Scientist: How does a small helical binder grip a surface that mixes greasy methionines, exposed backbone and acidic side chains? That is the problem posed by this cyanobacterial DUF305 domain-containing protein.

The target sequence is MSMPDHAMTMNLGPKDDEFDLRFIDGMILHHQGAITMANSALQNSQRPEVKELAQNIIKAQESEISRMQTWRQTWYPQASADPIMYDAQMGHTMEMSSEMQSSMRMDGDLGKADDEFDLRFINGMIPHHDGALVMAKEALKNSDRPEIQQVSNDILRTQQAEIDLMNQWKKDWYGQ

The starting 63-residue minibinder is QRSERVDEFLRYYERQIRRLIRNGGSNYFIMQYILMRAYHNFGLDEDEAQELRREVRRLLRRR

Predicted structure:
């Protein structure tokens, strides 16, 4: 079995009847983490550009969460309220433990409002966005649902543009 | 004492961990990144993740 690429791989499992459920549950948790970090930026960034990006992230990702919750209820009305994932070792779907859920959020304390807050935000949010891009790419391969394909294409376009913007700010503001 | 899969994980991700440290990531964020990769990319179980957590804590104490 090949080892996954450090930045570019997330294992949502094979194309099967539960793929879309695993995608939804992982992506909802991941979005919730992005929203947490974006709310921190609204509180702690002193740059209007970062606050505007944070507002856009919250708006887009809350809309995406709401749609995915509706799809989950519509397509999987018998599914557990607990989020699920793929167990690559056992080859089947399993419920996420609390630690697995927390790690999927991939958020963290970005600390106090200081001159480096925006650098910490950028350095946290870029890898976070990379995870969403990987999940969206897997969904384009493994989902036949137009709704999942559309949200995945929206994520790929929008979050890549946000990564590019944050990389430019890293150069412009911090010389990195 | 470490399991073979935890050693393999560390060989694959240690450079990325160091990059996150160089970029000023908090210890908590770096741990969350690692646990995400452990559970959702590598498929470690909870006992292996606890072993990995101990090793990552050692790396983070050196900053």

Colleague: The structures are computed, and every effect on binding is a judgment from a modelled interface, not a measurement.

Scientist: What does the first step, H40L in the binder's second helix, do?

Colleague: It is predicted to be harmful, so the starting design remains the current lead. His40 nestles among the target's methionines and hydrogen-bonds to Asn11, Met100 and Ser103. With leucine, no reliable binding arrangement emerges.

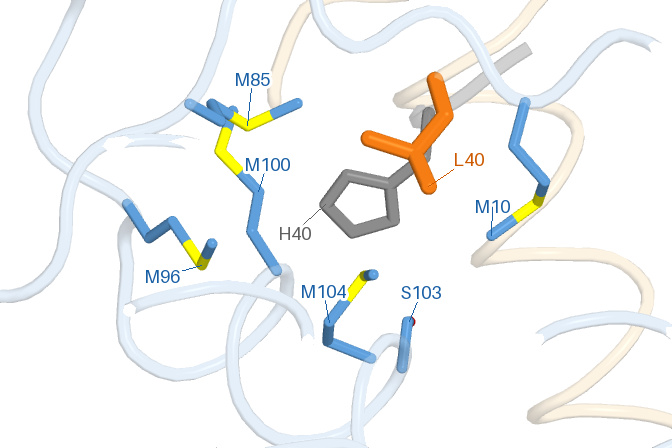
H40L near target Met85, Ser103 and Met104, with the old side chain gray, the new one orange and target residues blue. These views use one predicted model apiece and draw its polar contacts as dashes; the description keeps to bonds found in a majority of the models.

Scientist: What about R19K with R37L?

Colleague: The predicted effect is positive, and both swaps are kept. Position 19, in the first helix, makes no lasting contact either way. Leu37, in the second, meets target Met8, a suitably oily partner that arginine did not engage. The binder also shifts, and its Arg15 pairs with target Asp5, so credit is hard to assign.

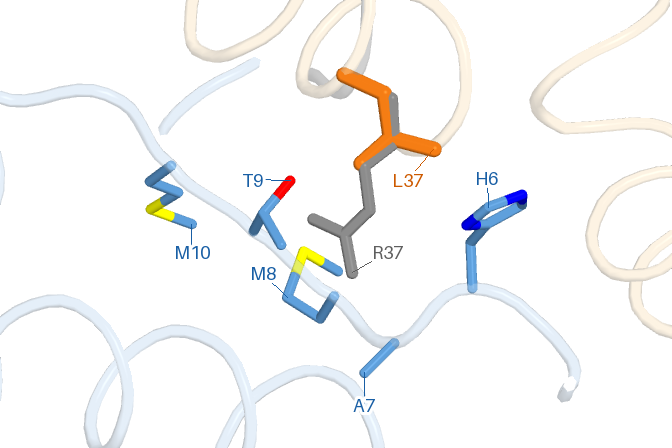
R37L beside target Met8, Thr9 and Met10.

Scientist: And L35E?

Colleague: It is expected to reduce affinity and is dropped. Leu35 only grazes target Glu99 and Ser103. With glutamate there, binder Tyr39 loses its hydrogen bond to Glu99 and binder Arg53 its salt bridge, perhaps because a neighbouring acid disturbs them.

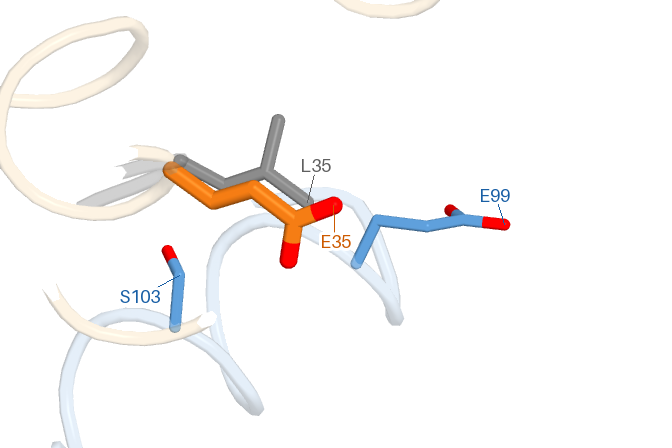
L35E near target Glu99 and Ser103.

Scientist: How do F29I and E46D fare?

Colleague: The pair is predicted to improve binding and joins the current lead. Ile29 keeps phenylalanine's contacts with target Gly108 and Gly124, trading Met106 and Asp107 for Leu110. In the third helix, the shorter Asp46 still hydrogen-bonds to target Ser97 but no longer crowds Glu99, which may ease repulsion.

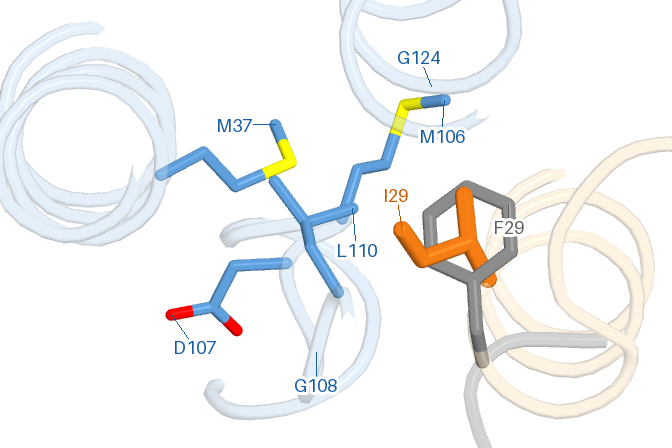
F29I among target Met106, Gly108, Leu110 and Gly124.

Scientist: What about Y39H with D46K?

Colleague: The predicted effect is negative, so neither stays. His39 gains a hydrogen bond to target Glu99 but loses tyrosine's contact with Ser103. Lys46 gives up the Ser97 bond and merely brushes Glu99, forming no salt bridge despite the opposite charges.

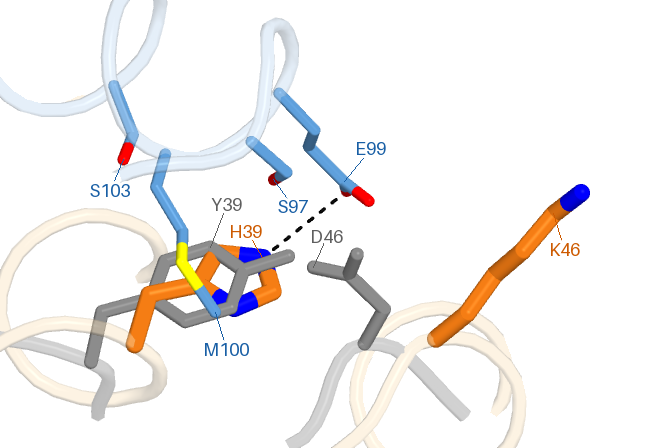
Y39H and D46K near target Ser97, Glu99, Met100 and Ser103.

Scientist: What does H40L do in the current lead?

Colleague: Here it is predicted to be helpful and is kept. Leucine sheds histidine's hydrogen bonds and settles against target Met10, Met85 and Met104, while binder Met36 also reaches Met104. A nonpolar side chain plausibly suits this cluster, but only in the right setting: the same swap is unfavorable in the starting design, so the intervening changes evidently matter.

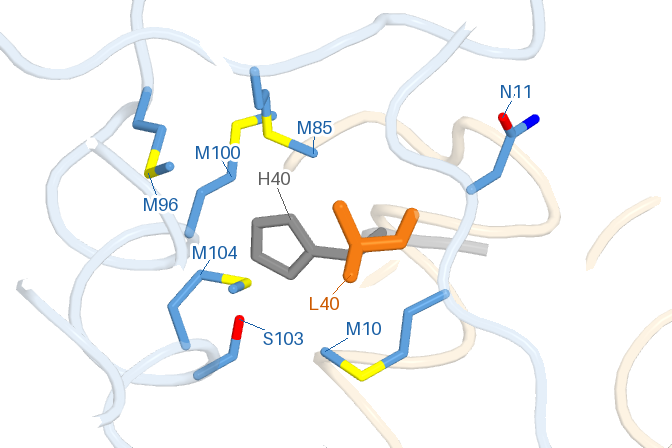
H40L among target Met10, Met85 and Met104.

Scientist: And K19D with D46R?

Colleague: They are expected to reduce affinity sharply and are discarded. In the current lead, Lys19 forms a salt bridge with target Asp5, and Asp46 bonds to Ser97. The variant has no dependable placement. Turning that bridge into facing acids could be responsible, as could the long arginine.

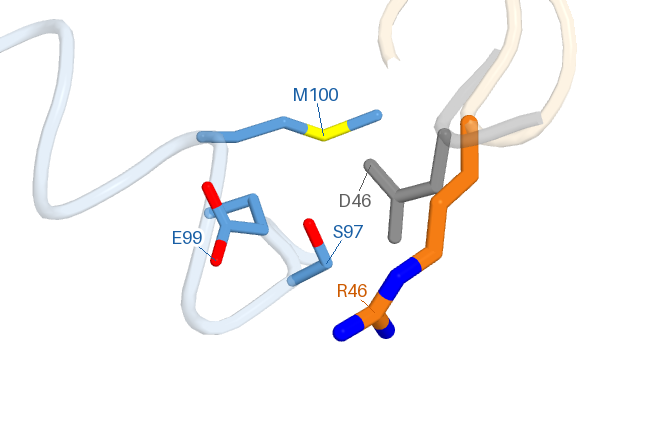
D46R near target Ser97 and Glu99, with the variant overlaid on the earlier design's pose.

Scientist: What about Y33E, L40M and N41K, all in the second helix?

Colleague: They are predicted to be very harmful, and the current lead stands. Tyr33 rests against target Met8, Met106 and Pro127, Leu40 sits among methionines, and Asn41 bonds to the backbone of Thr9 and Asn11. The variant's position is too uncertain to read, but a charge at 33 would seem ill suited to its oily neighbours.

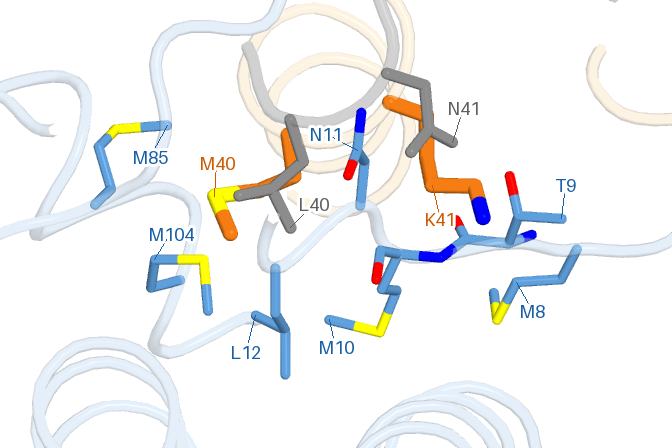
L40M and N41K near target Thr9, Met10, Asn11 and Met85, with the variant overlaid on the earlier design's pose.

Scientist: And Y13V, E14D and N41R?

Colleague: The predicted effect is strongly negative, so they are dropped. Binder Tyr13 and Glu14 only skim the target's N-terminal loop, and the variant finds no convincing fit. Losing Asn41, whose compact amide suits backbone hydrogen bonding, is a suspect shared with the previous step, though never isolated.

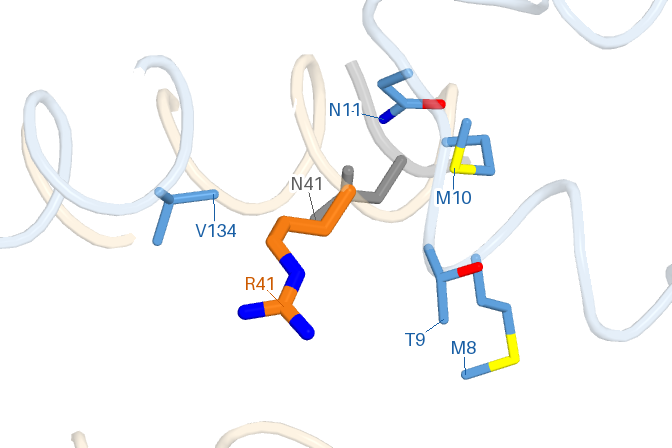
N41R beside target Thr9, Met10 and Asn11.

Scientist: How about K19G, Y33F and Y39E?

Colleague: They are predicted to impair binding severely, and none is kept. No trustworthy complex emerges. Gly19 cannot pair with target Asp5, Phe33 lacks tyrosine's hydroxyl, and Glu39 would put an acid where a ring lies against target Glu99 and Met100. Any of these could contribute.

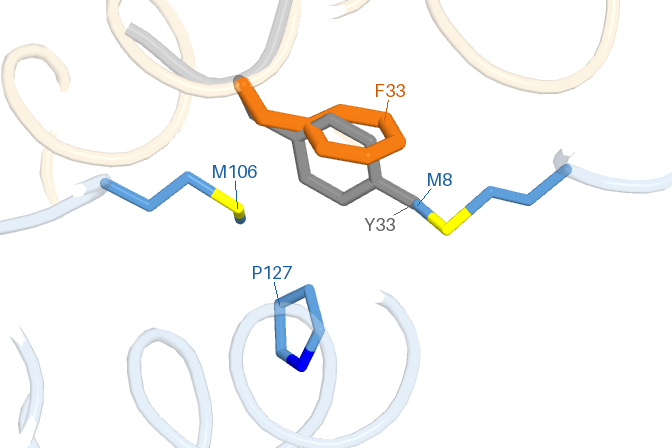
Y33F near target Met8, Met106 and Pro127, with the variant overlaid on the earlier design's pose.

Scientist: What do G25V and Q32K do?

Colleague: They are expected to enhance affinity and are carried forward. Val25, in the loop before the second helix, adds a faint touch on target Pro127. Gln32 hydrogen-bonds to the backbone of target Ser102, whereas Lys32 stretches along Ser102, Ser103 and Met106 to form a salt bridge with Asp107. That pairing may outweigh the repulsion from nearby target Arg105.

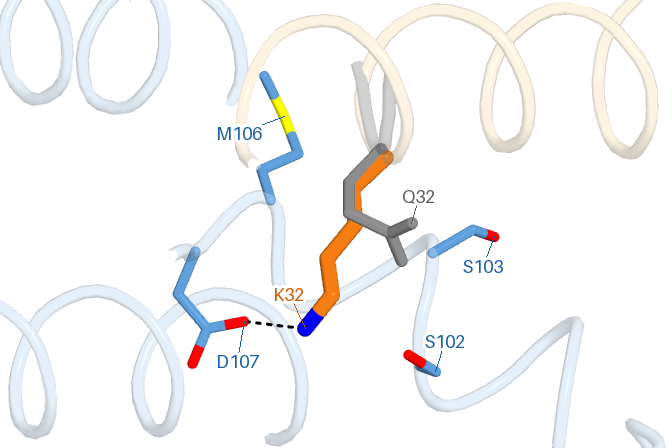
Q32K beside target Ser102, Ser103, Met106 and Asp107.

Scientist: And Y12K, S26P and Y28F?

Colleague: The trio is predicted to be helpful and enters the current lead. Lys12 gives up tyrosine's contact with target His6. Where Ser26 hardly reaches the target, Pro26 lies against Arg120, Asn123 and Gly124, and may stiffen the binder's loop. Phe28 extends tyrosine's footprint on target Gly108 and Asp109 to Asp107 and Leu110.

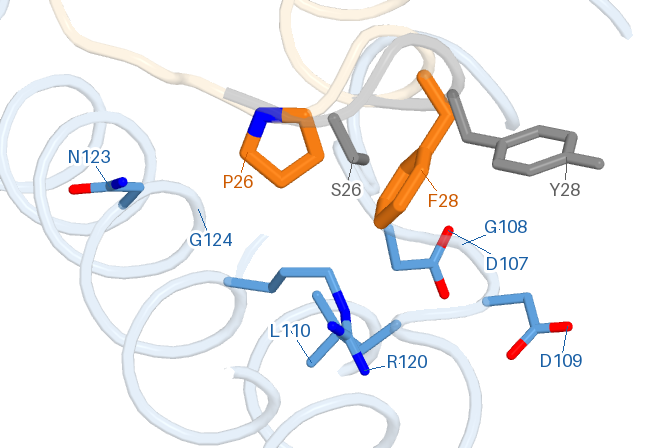
Y28F and S26P near target Asp107 to Leu110, Arg120, Asn123 and Gly124.

Scientist: What about L35E with L37Y?

Colleague: The predicted effect is negative, and both are dropped. Tyr37 meets target Met8 and Met10 more fully than leucine, but binder Leu40 loses Met104. Glu35, like leucine, only brushes target Ser103, and its earlier showing alone makes it a suspect.

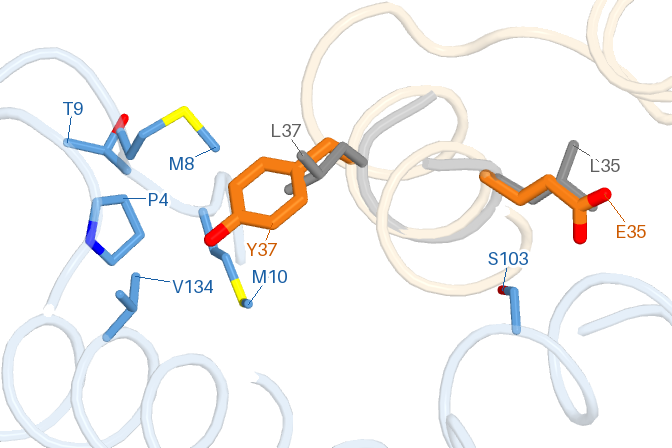
L37Y and L35E near target Met8, Met10 and Ser103.

Scientist: And Q16N with N23D, in the first helix?

Colleague: They are predicted to be harmless, with no clear gain, so the current lead is unchanged. Asn16 leans more firmly on target Met8. Position 23 bonds to target Lys170 through its own backbone, which either residue can supply.

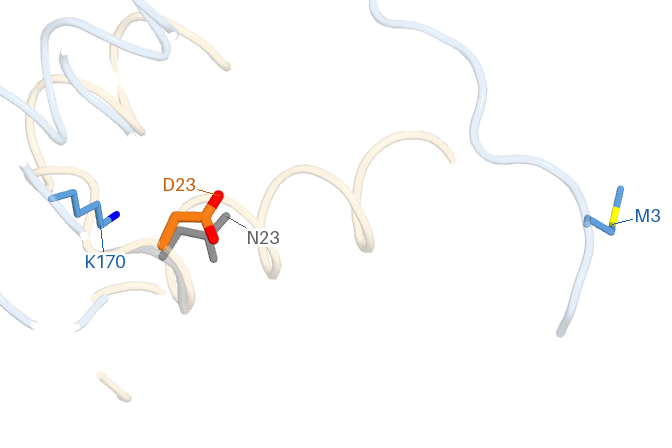
N23D with target Lys170 and Met3.

Scientist: How do L35M, L37K and R53Y fare?

Colleague: They are predicted to impair binding and are set aside. Met35 stays peripheral, and Lys37 gains hydrogen bonds to the backbone of target Ala7 and Thr9. But Tyr53 cannot replace arginine's salt bridge with target Glu99, and binder Asp46 lets go of Ser97, losses that may outweigh the gains.

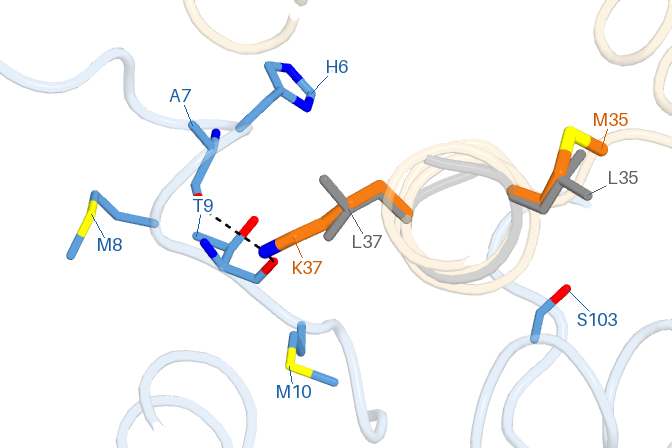
L37K and L35M near target Ala7, Thr9, Met10 and Ser103.

Scientist: And P26T with M36H?

Colleague: They are expected to reduce affinity greatly, so neither is kept. Thr26 bonds to the backbone of target Asp109 but loses proline's contacts with Asn123 and Gly124. His36 touches the same target residues as methionine: Met10, Ser103, Met104 and Met106. A polar ring may suit that greasy hollow poorly, though the contacts alone don't explain so large a drop.

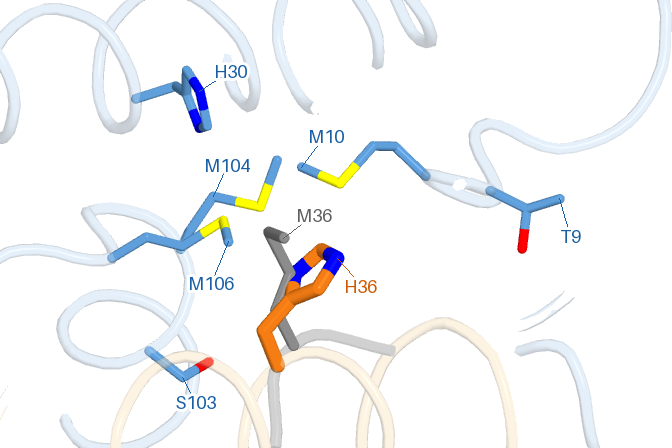
M36H among target Met10, Ser103, Met104 and Met106.

Scientist: Which design comes out best overall?

Colleague: It carries Y12K, R19K, G25V, S26P, Y28F, F29I, Q32K, R37L, H40L and E46D, and is predicted to bind far better than the start, with a confidently modelled interface.

Its sequence is QRSERVDEFLRKYERQIRKLIRNGVPNFIIMKYILMLAYLNFGLDDDEAQELRREVRRLLRRR

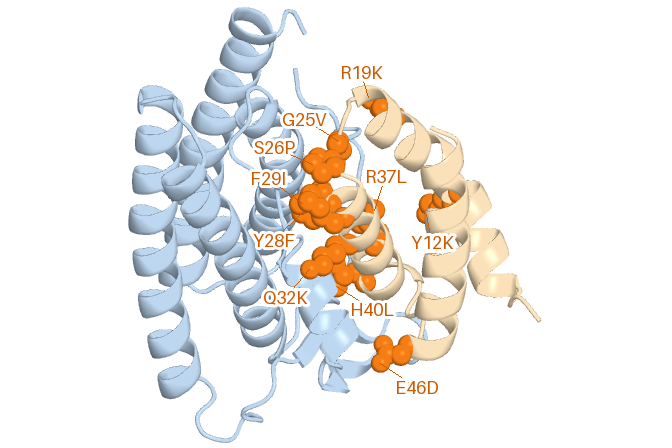
The final complex, with the target pale blue, the binder pale orange and side chains that differ from the start as orange spheres.

Scientist: So what does this target want?

Colleague: The predictions favor a largely nonpolar face on the binder's second helix, with Ile29, Tyr33, Met36 and Leu40 against the target's methionines, although Leu40 depends on its setting. Compact Pro26 and aromatic Phe28 extend that face, and Tyr39 covers target Glu99 and Met100. Around it, they favor positive side chains reaching target acids, Lys32 to Asp107 and Arg53 to Glu99, and short polar ones making hydrogen bonds, Asn41 to the Thr9 and Asn11 backbone and Asp46 to Ser97.

They disfavor glutamate at 35. Less certainly, since these swaps come in groups, they disfavor acids at 19, 33 and 39, histidine at 36, and long positive side chains at 41 and 46.